A protein surface that sets nonpolar side chains beside a charged group and exposed backbone poses a mixed chemical problem: a partner must cover the greasy parts without stranding the polar ones. The site considered here, on a DUF3768 domain-containing protein from Rhodobacterales, is such a surface, and the binder is a nanobody. Every structure and binding effect described here is computed, not measured.

The target sequence is: MTKPLDETNQAQTDGQQGRDASLGATDPKGGTGQKEEAAQPLSAASIKKTIAGQNDRFRALDPAIPGRVLVTSGVQQLFEDKNSGGLGALMEAIKSFDAFNTDNDPHGEHDFGSLTFEGERLFWKIDLYDLNFQYGSEEPTNLDTTRRVLTIMLPQEY

The starting nanobody is: QVQLVESGGGLVQPGGSLRLSCAASGFFIFFADMYWVRQAPGKGPEWLSHMYQGTGATKYTDSVKGRFTISRDNAKNTLYLQMNSLKPDDTAVYYCVADVFLGVPKYYWGQGTQVTVSS

Predicted structure:
Amino acid sequence: MTKPLDETNQAQTDGQQGRDASLGATDPKGGTGQKEEAAQPLSAASIKKTIAGQNDRFRALDPAIPGRVLVTSGVQQLFEDKNSGGLGALMEAIKSFDAFNTDNDPHGEHDFGSLTFEGERLFWKIDLYDLNFQYGSEEPTNLDTTRRVLTIMLPQEY
Amino acid sequence: QVQLVESGGGLVQPGGSLRLSCAASGFFIFFADMYWVRQAPGKGPEWLSHMYQGTGATKYTDSVKGRFTISRDNAKNTLYLQMNSLKPDDTAVYYCVADVFLGVPKYYWGQGTQVTVSS
Repeated sequence: MTKPLDETNQAQTDGQQGRDASLGATDPKGGTGQKEEAAQPLSAASIKKTIAGQNDRFRALDPAIPGRVLVTSGVQQLFEDKNSGGLGALMEAIKSFDAFNTDNDPHGEHDFGSLTFEGERLFWKIDLYDLNFQYGSEEPTNLDTTRRVLTIMLPQEY
Repeated sequence: QVQLVESGGGLVQPGGSLRLSCAASGFFIFFADMYWVRQAPGKGPEWLSHMYQGTGATKYTDSVKGRFTISRDNAKNTLYLQMNSLKPDDTAVYYCVADVFLGVPKYYWGQGTQVTVSS
């Protein structure tokens, strides 16, 4: 599928000198369209299973699943106060989470969890957005048009 | 407040080495795509190296591949650029740049550190 490349307007912040700089390679956040699954009619249940699998891969920080991580100010302060280099261990705990049930995962999408990490209760969630992080994704299973945000937060920030 | 503070620049002879550091605060570099960018006199910015969020996978532009090494220390929240076999063409201001999501997609830039490679 050919896309016009005229005016590659990346989401640049105001105040930048209008720079549109990139490495000689595509930014991994831009997605490559490397879907190998055959296109076919998907049931609602199959769509949810696909979303869950993609969410599981994303919280494992699989670079093939494009998205961003948002650490709330409360969580950031918590780790700064502990002087912790434990972010890898936190992400391993989030990756390993499997305590989904009908109360916390009613749609089966694996998009929310609660865990205790080093004595602190944390929530994580995954939301699916369009490419500009402004609106919900219109085609959640399509990695070319969907961007995930994994938010790590305190319960009172939920 | 996001802050990126580069250090380690200076004057070095051709063939020499320097190690640049970038101390980050206000976010965790583990969750950011981190870059080194340089701007030589009379030229536009050149994005040299990329360290991917999370995994820490690295990429380099051809002009520095094999000579420069990007690395990070997540516990110190610090990014590094080891520069070896320096050439006069490497003379530039070197910037640490972060692409970290704090609610909006935005690049955050340090002030830069001067590297001069001259006899």

Residues are numbered sequentially along each chain, not by an antibody scheme. In the starting model, Phe28, Phe30 and Phe31 of the binder's CDR1 loop cover a largely nonpolar target patch that includes Val71, Leu87 and Met91. Gln53 of CDR2 hydrogen-bonds to the backbone of target Gly67. In CDR3, Asp99 forms a salt bridge with target Arg68, and Phe101 rests against that arginine, Phe133 and Val149. Each step edits the template, meaning the best design so far, and is judged against it.

The first step is F27L/K106L, which our model estimates leaves binding about the same. In CDR1, Phe27 only grazes target Gln76, and leucine grazes Gln76 and Glu80. Position 106, in CDR3, makes no lasting contact with either side chain. The binder shifts, and target Arg68 trades Asp99 for Asp33 as its salt-bridge partner, so gains may offset losses. The template is unchanged.

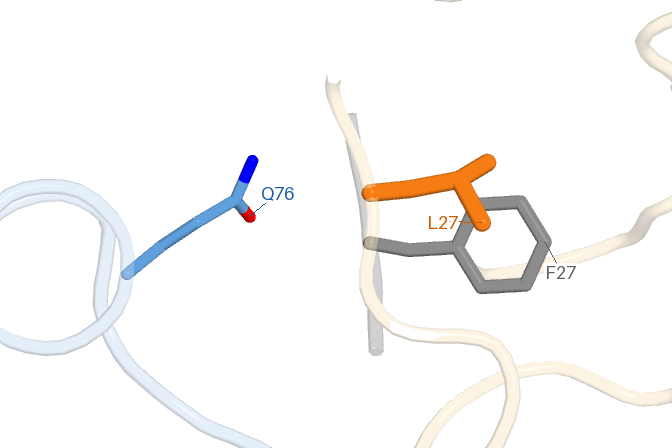
F27L near target Gln76, with the old side chain in gray, the new one in orange and target residues in blue. Here and below, any dashes link polar atoms that lie close in one sampled model; only those that persist from model to model count as bonds in the text.

Taken alone, the F30N variant may well bind far less tightly than the template, by prediction. Phe30 lies against target Leu61, Leu87 and Met91, and with asparagine the model finds no reliable placement for the binder. These neighbors offer an amide no good hydrogen bonds in exchange for the water it sheds, a likely reason to leave this edit behind.

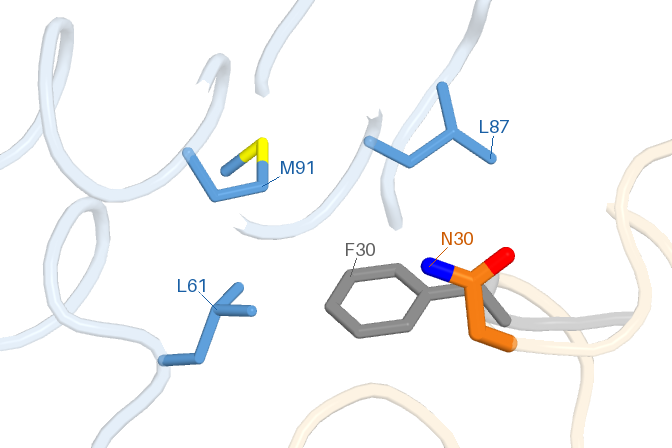
F30N laid onto the earlier design's pose, with target Leu61, Leu87 and Met91.

The next edit is F28N, and the predicted hold on the target is much looser. The Phe28 ring spans target Val71, Gln76, Phe79, Glu80 and Leu87. Asparagine probably cannot cover so broad a surface, and the variant has no dependable pose. Phe28 stays.

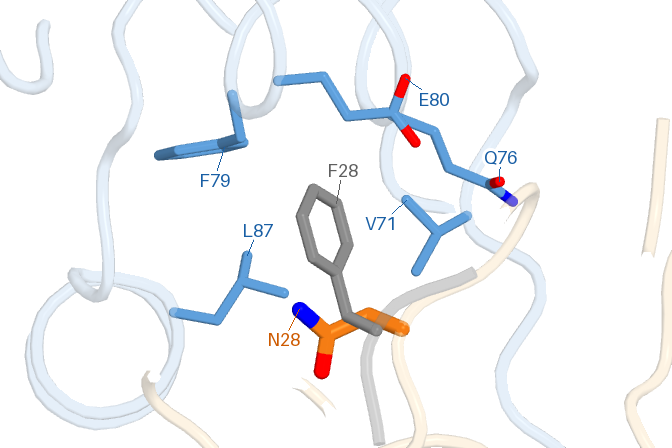
F28N beside target Val71, Gln76, Phe79, Glu80 and Leu87.

Predicted binding with F27N worsens sharply. The binder no longer docks convincingly, which Phe27's slight contact with target Gln76 does not explain. Since leucine is tolerated here in the first step, a nonpolar side chain may help to shape CDR1 itself. The edit is dropped.

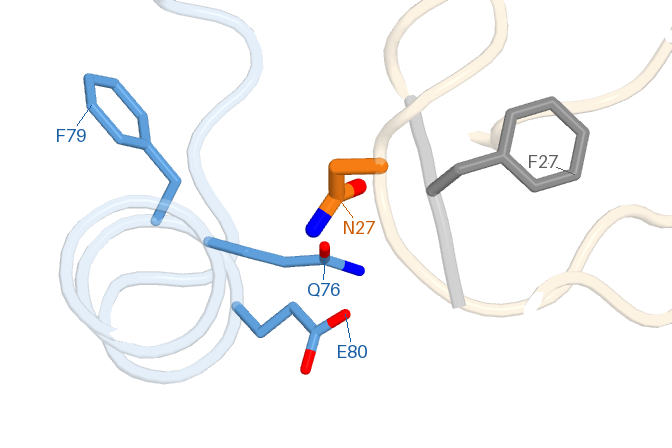
F27N laid onto the earlier design's pose, near target Gln76, Phe79 and Glu80.

Our model estimates that F31L diminishes binding. Phe31 of the binder reaches target Val69, Val71, Leu87 and Met91, whereas leucine, in a shifted pose, keeps only Val69 and Leu87. The side chain is still nonpolar, so the loss probably reflects a poorer fit to the patch. The template keeps Phe31.

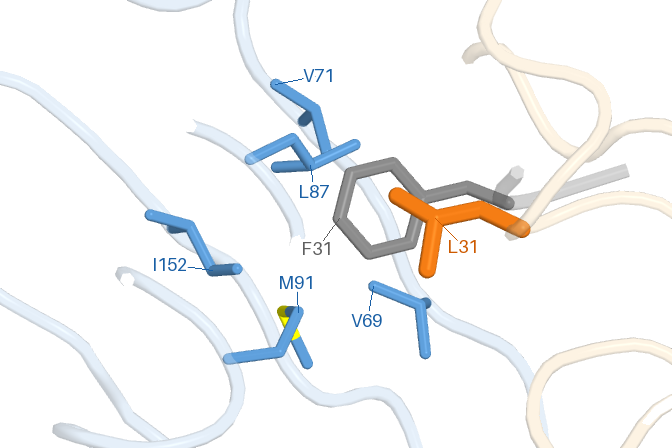
F31L among target Val69, Val71, Leu87, Met91 and Ile152.

The F30L variant, by itself, is predicted to bind more tightly than the template. Leucine retains target Leu87 but gives up the ring's contacts with Leu61 and Met91. The binder settles differently, and its Phe101 gains contact with target Leu70. Set beside F30N, this suggests that position 30 needs nonpolar character, and that a smaller side chain may let other parts seat better. This variant becomes the template.

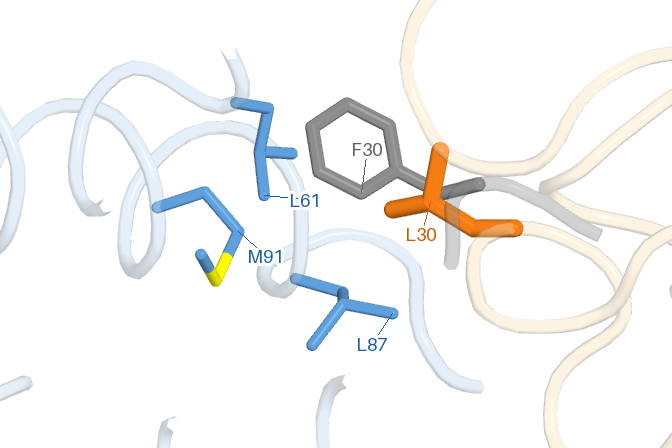
F30L with target Leu61, Leu87 and Met91.

The paired edit Q53Y/Y107F gives a far looser predicted hold. In the template, Gln53 hydrogen-bonds to target Arg68 as well as the Gly67 backbone, while Tyr107 in CDR3 has no persistent contact. The variant cannot be placed with confidence. A rigid ring may be unable to reproduce the amide's bonds, although this step does not separate the two edits. Neither is kept.

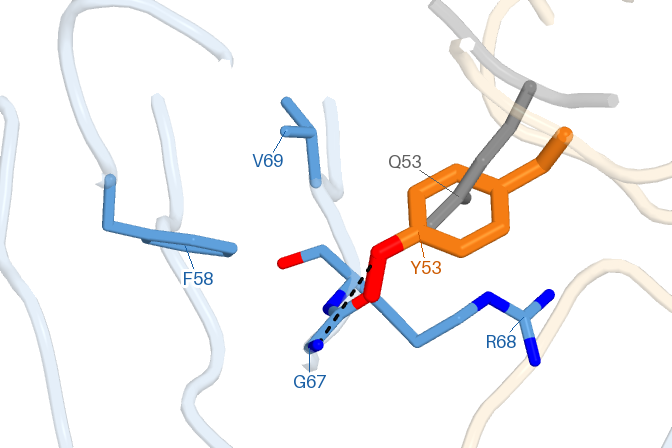
Q53Y near target Phe58, Gly67, Arg68 and Val69.

With F31Y/L102V, computed binding worsens greatly. Phe31 sits among target Val69, Val71, Leu87 and Met91, and Leu102 in CDR3 just brushes Leu70; after the edits, no trustworthy pose remains. Burying a tyrosine hydroxyl in that greasy patch could be costly, but the shorter valine may share the blame. Both are discarded.

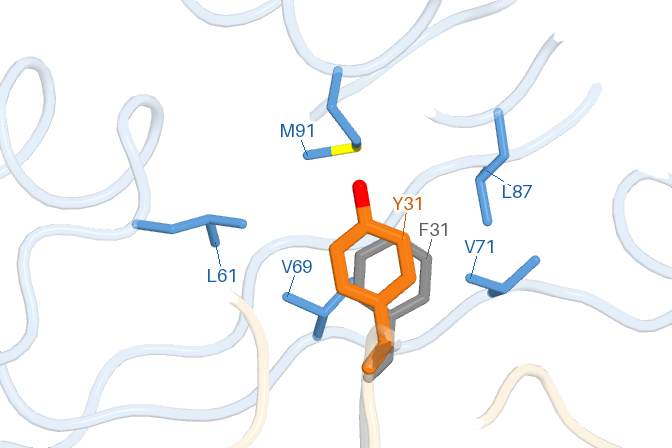
F31Y laid onto the earlier design's pose, among target Leu61, Val69, Val71, Leu87 and Met91.

Our model estimates that F28S weakens binding severely. In this template the binder's Phe28 covers target Val71, Gln76, Phe79, Ser84 and Leu87, and serine leaves the binder without a settled position. As with asparagine, a small polar group appears to be no substitute for a broad nonpolar face. The template stands.

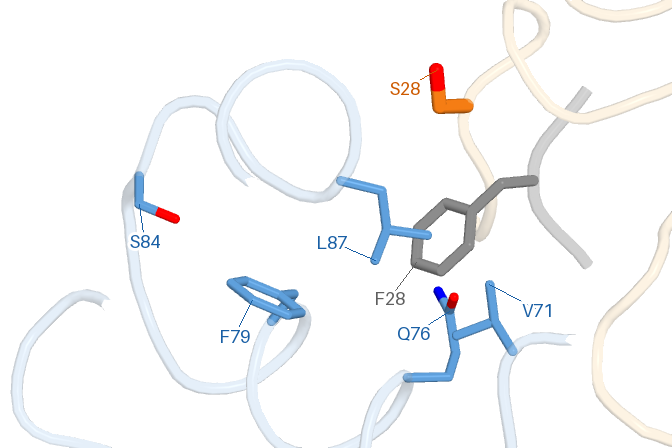
F28S beside target Val71, Gln76, Phe79, Ser84 and Leu87.

On its own, Q53R is expected to bind much less tightly than the template. The binder's new arginine preserves the hydrogen bond to the target's Gly67 backbone, but the bond to Arg68 gives way to a close approach of two positive charges. The pose shifts and Phe31 gains target Ile152, which apparently does not make up for the repulsion. Gln53 is retained.

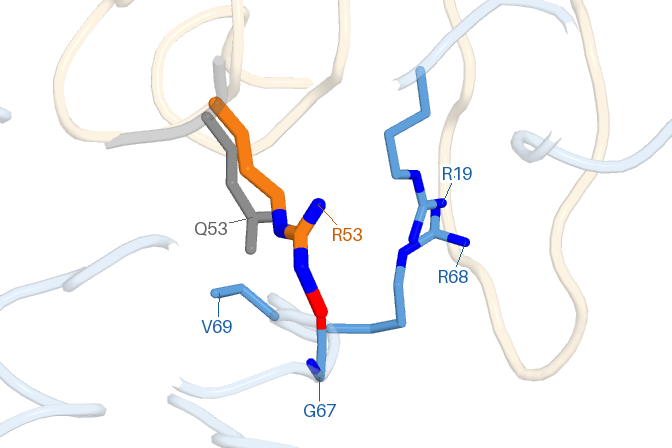
Q53R near target Arg19, Gly67, Arg68 and Val69.

For L102W, the modelled grip is far looser. The binder's Leu102 has only glancing contact with target Leu70, yet tryptophan leaves the docking uncertain. The contacts do not explain this, though the bulky indole may crowd the interface or disturb neighboring Phe101. The edit is not adopted.

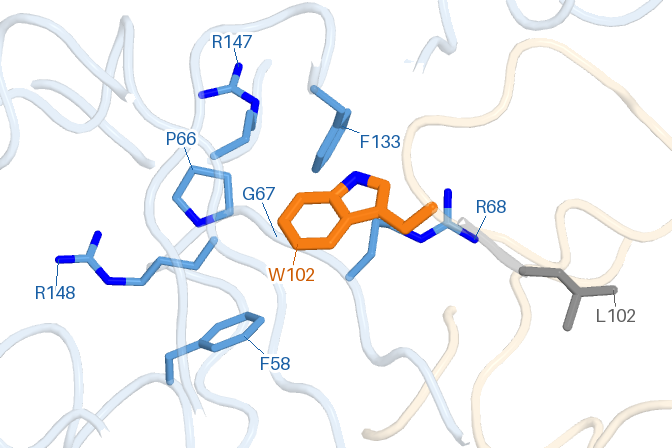
L102W laid onto the earlier design's pose, with nearby target residues including Arg68, Phe133 and Arg147.

Predicted binding with F31I holds about level. The pose shifts, and isoleucine loses target Met91 but keeps Val69, Val71 and Leu87. Leucine, tried on the earlier template, also lost Val71, so shape and reach toward that valine may matter more than aromaticity. With no clear gain, Phe31 remains.

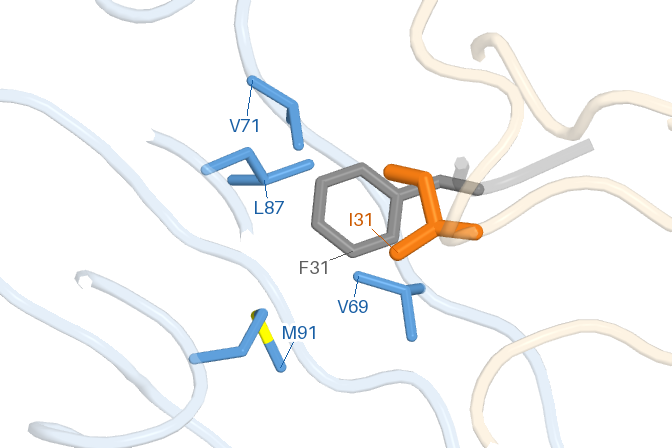
F31I among target Val69, Val71, Leu87 and Met91.

Our model estimates that D33P/K59N boosts binding. Neither Asp33 in CDR1 nor Lys59 in CDR2 has a steady target partner in the template. In the shifted pose, Pro33 lightly touches target Arg68 and Asn59 skims Leu5. Such faint contacts explain little. Proline may stiffen the loop, or removing two charges may ease burial, but neither edit can be credited alone. Both enter the template.

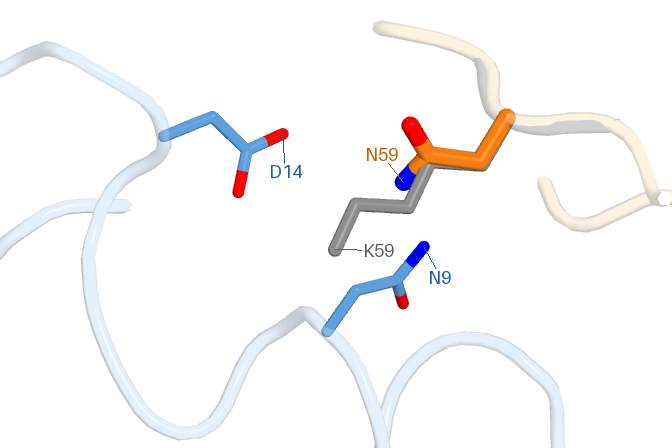
K59N, with the old binder laid onto the new pose, near target Asn9 and Asp14.

The P33L/Y107F variant is predicted to bind about as tightly as the template. Leucine grazes target Arg68 as proline does, and the ring at binder position 107 moves from target Pro4 to Gln10. Unless the two effects cancel, neither proline's rigidity nor tyrosine's hydroxyl seems essential. The template is left as it is.

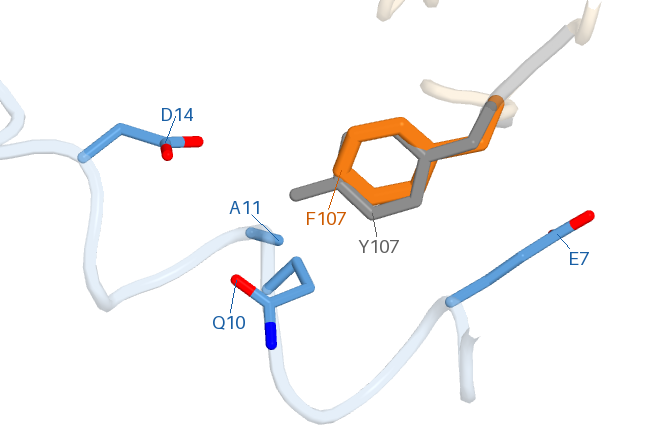
Y107F, with the old binder laid onto the new pose, near target Glu7, Gln10, Ala11 and Asp14.

The edit Y107L makes the predicted hold tighter. The binder's Tyr107 leans on target Pro4, whereas leucine has no lasting contact. The pose shifts, and Gln53 regains its hydrogen bond to target Arg68. The benefit therefore looks indirect: losing the ring may free the binder to sit better on the main site. The edit is carried forward.

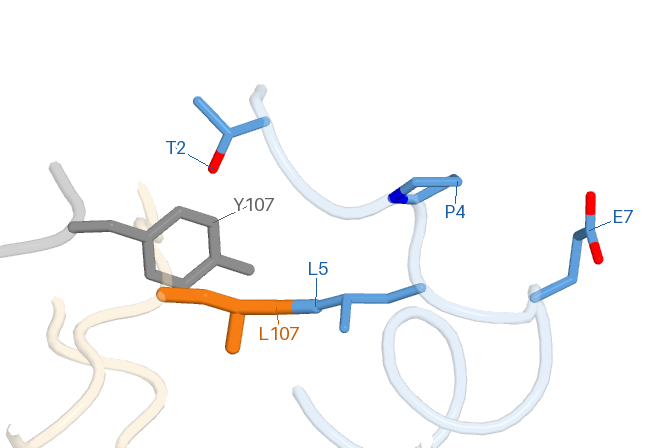
Y107L near target Thr2, Pro4, Leu5 and Glu7.

The best design overall carries F30L/D33P/K59N/Y107L. It is predicted to bind far better than the starting nanobody, and its interface is modelled with confidence.

Its sequence is: QVQLVESGGGLVQPGGSLRLSCAASGFFILFAPMYWVRQAPGKGPEWLSHMYQGTGATNYTDSVKGRFTISRDNAKNTLYLQMNSLKPDDTAVYYCVADVFLGVPKLYWGQGTQVTVSS

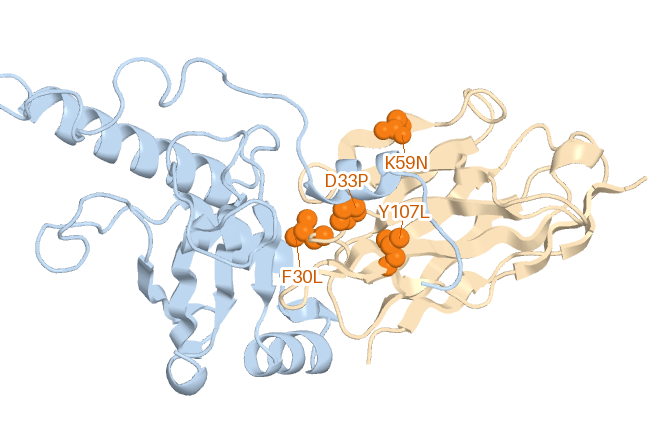
The final complex, with the target in pale blue, the binder in pale orange and side chains that differ from the start as orange spheres.

For this target, the predictions favor a nonpolar CDR1 fitted to the patch around Val69, Val71, Phe79, Leu87 and Met91. That means a broad ring at binder position 28, leucine at 30, and phenylalanine or isoleucine at 31, with position 27 also kept nonpolar. Around target Arg68, they favor a neutral hydrogen-bonding amide at binder position 53 and a compact leucine at the peripheral position 107. Asp99's salt bridge and Phe101's contacts with target Arg68, Leu70, Phe133 and Val149 complete the modelled interface, although neither position is varied here. Pro33 and Asn59 are supported only as a pair. The predictions argue against small polar residues at 27, 28 and 30, leucine at 31, a positive charge at 53 and a bulky tryptophan at 102.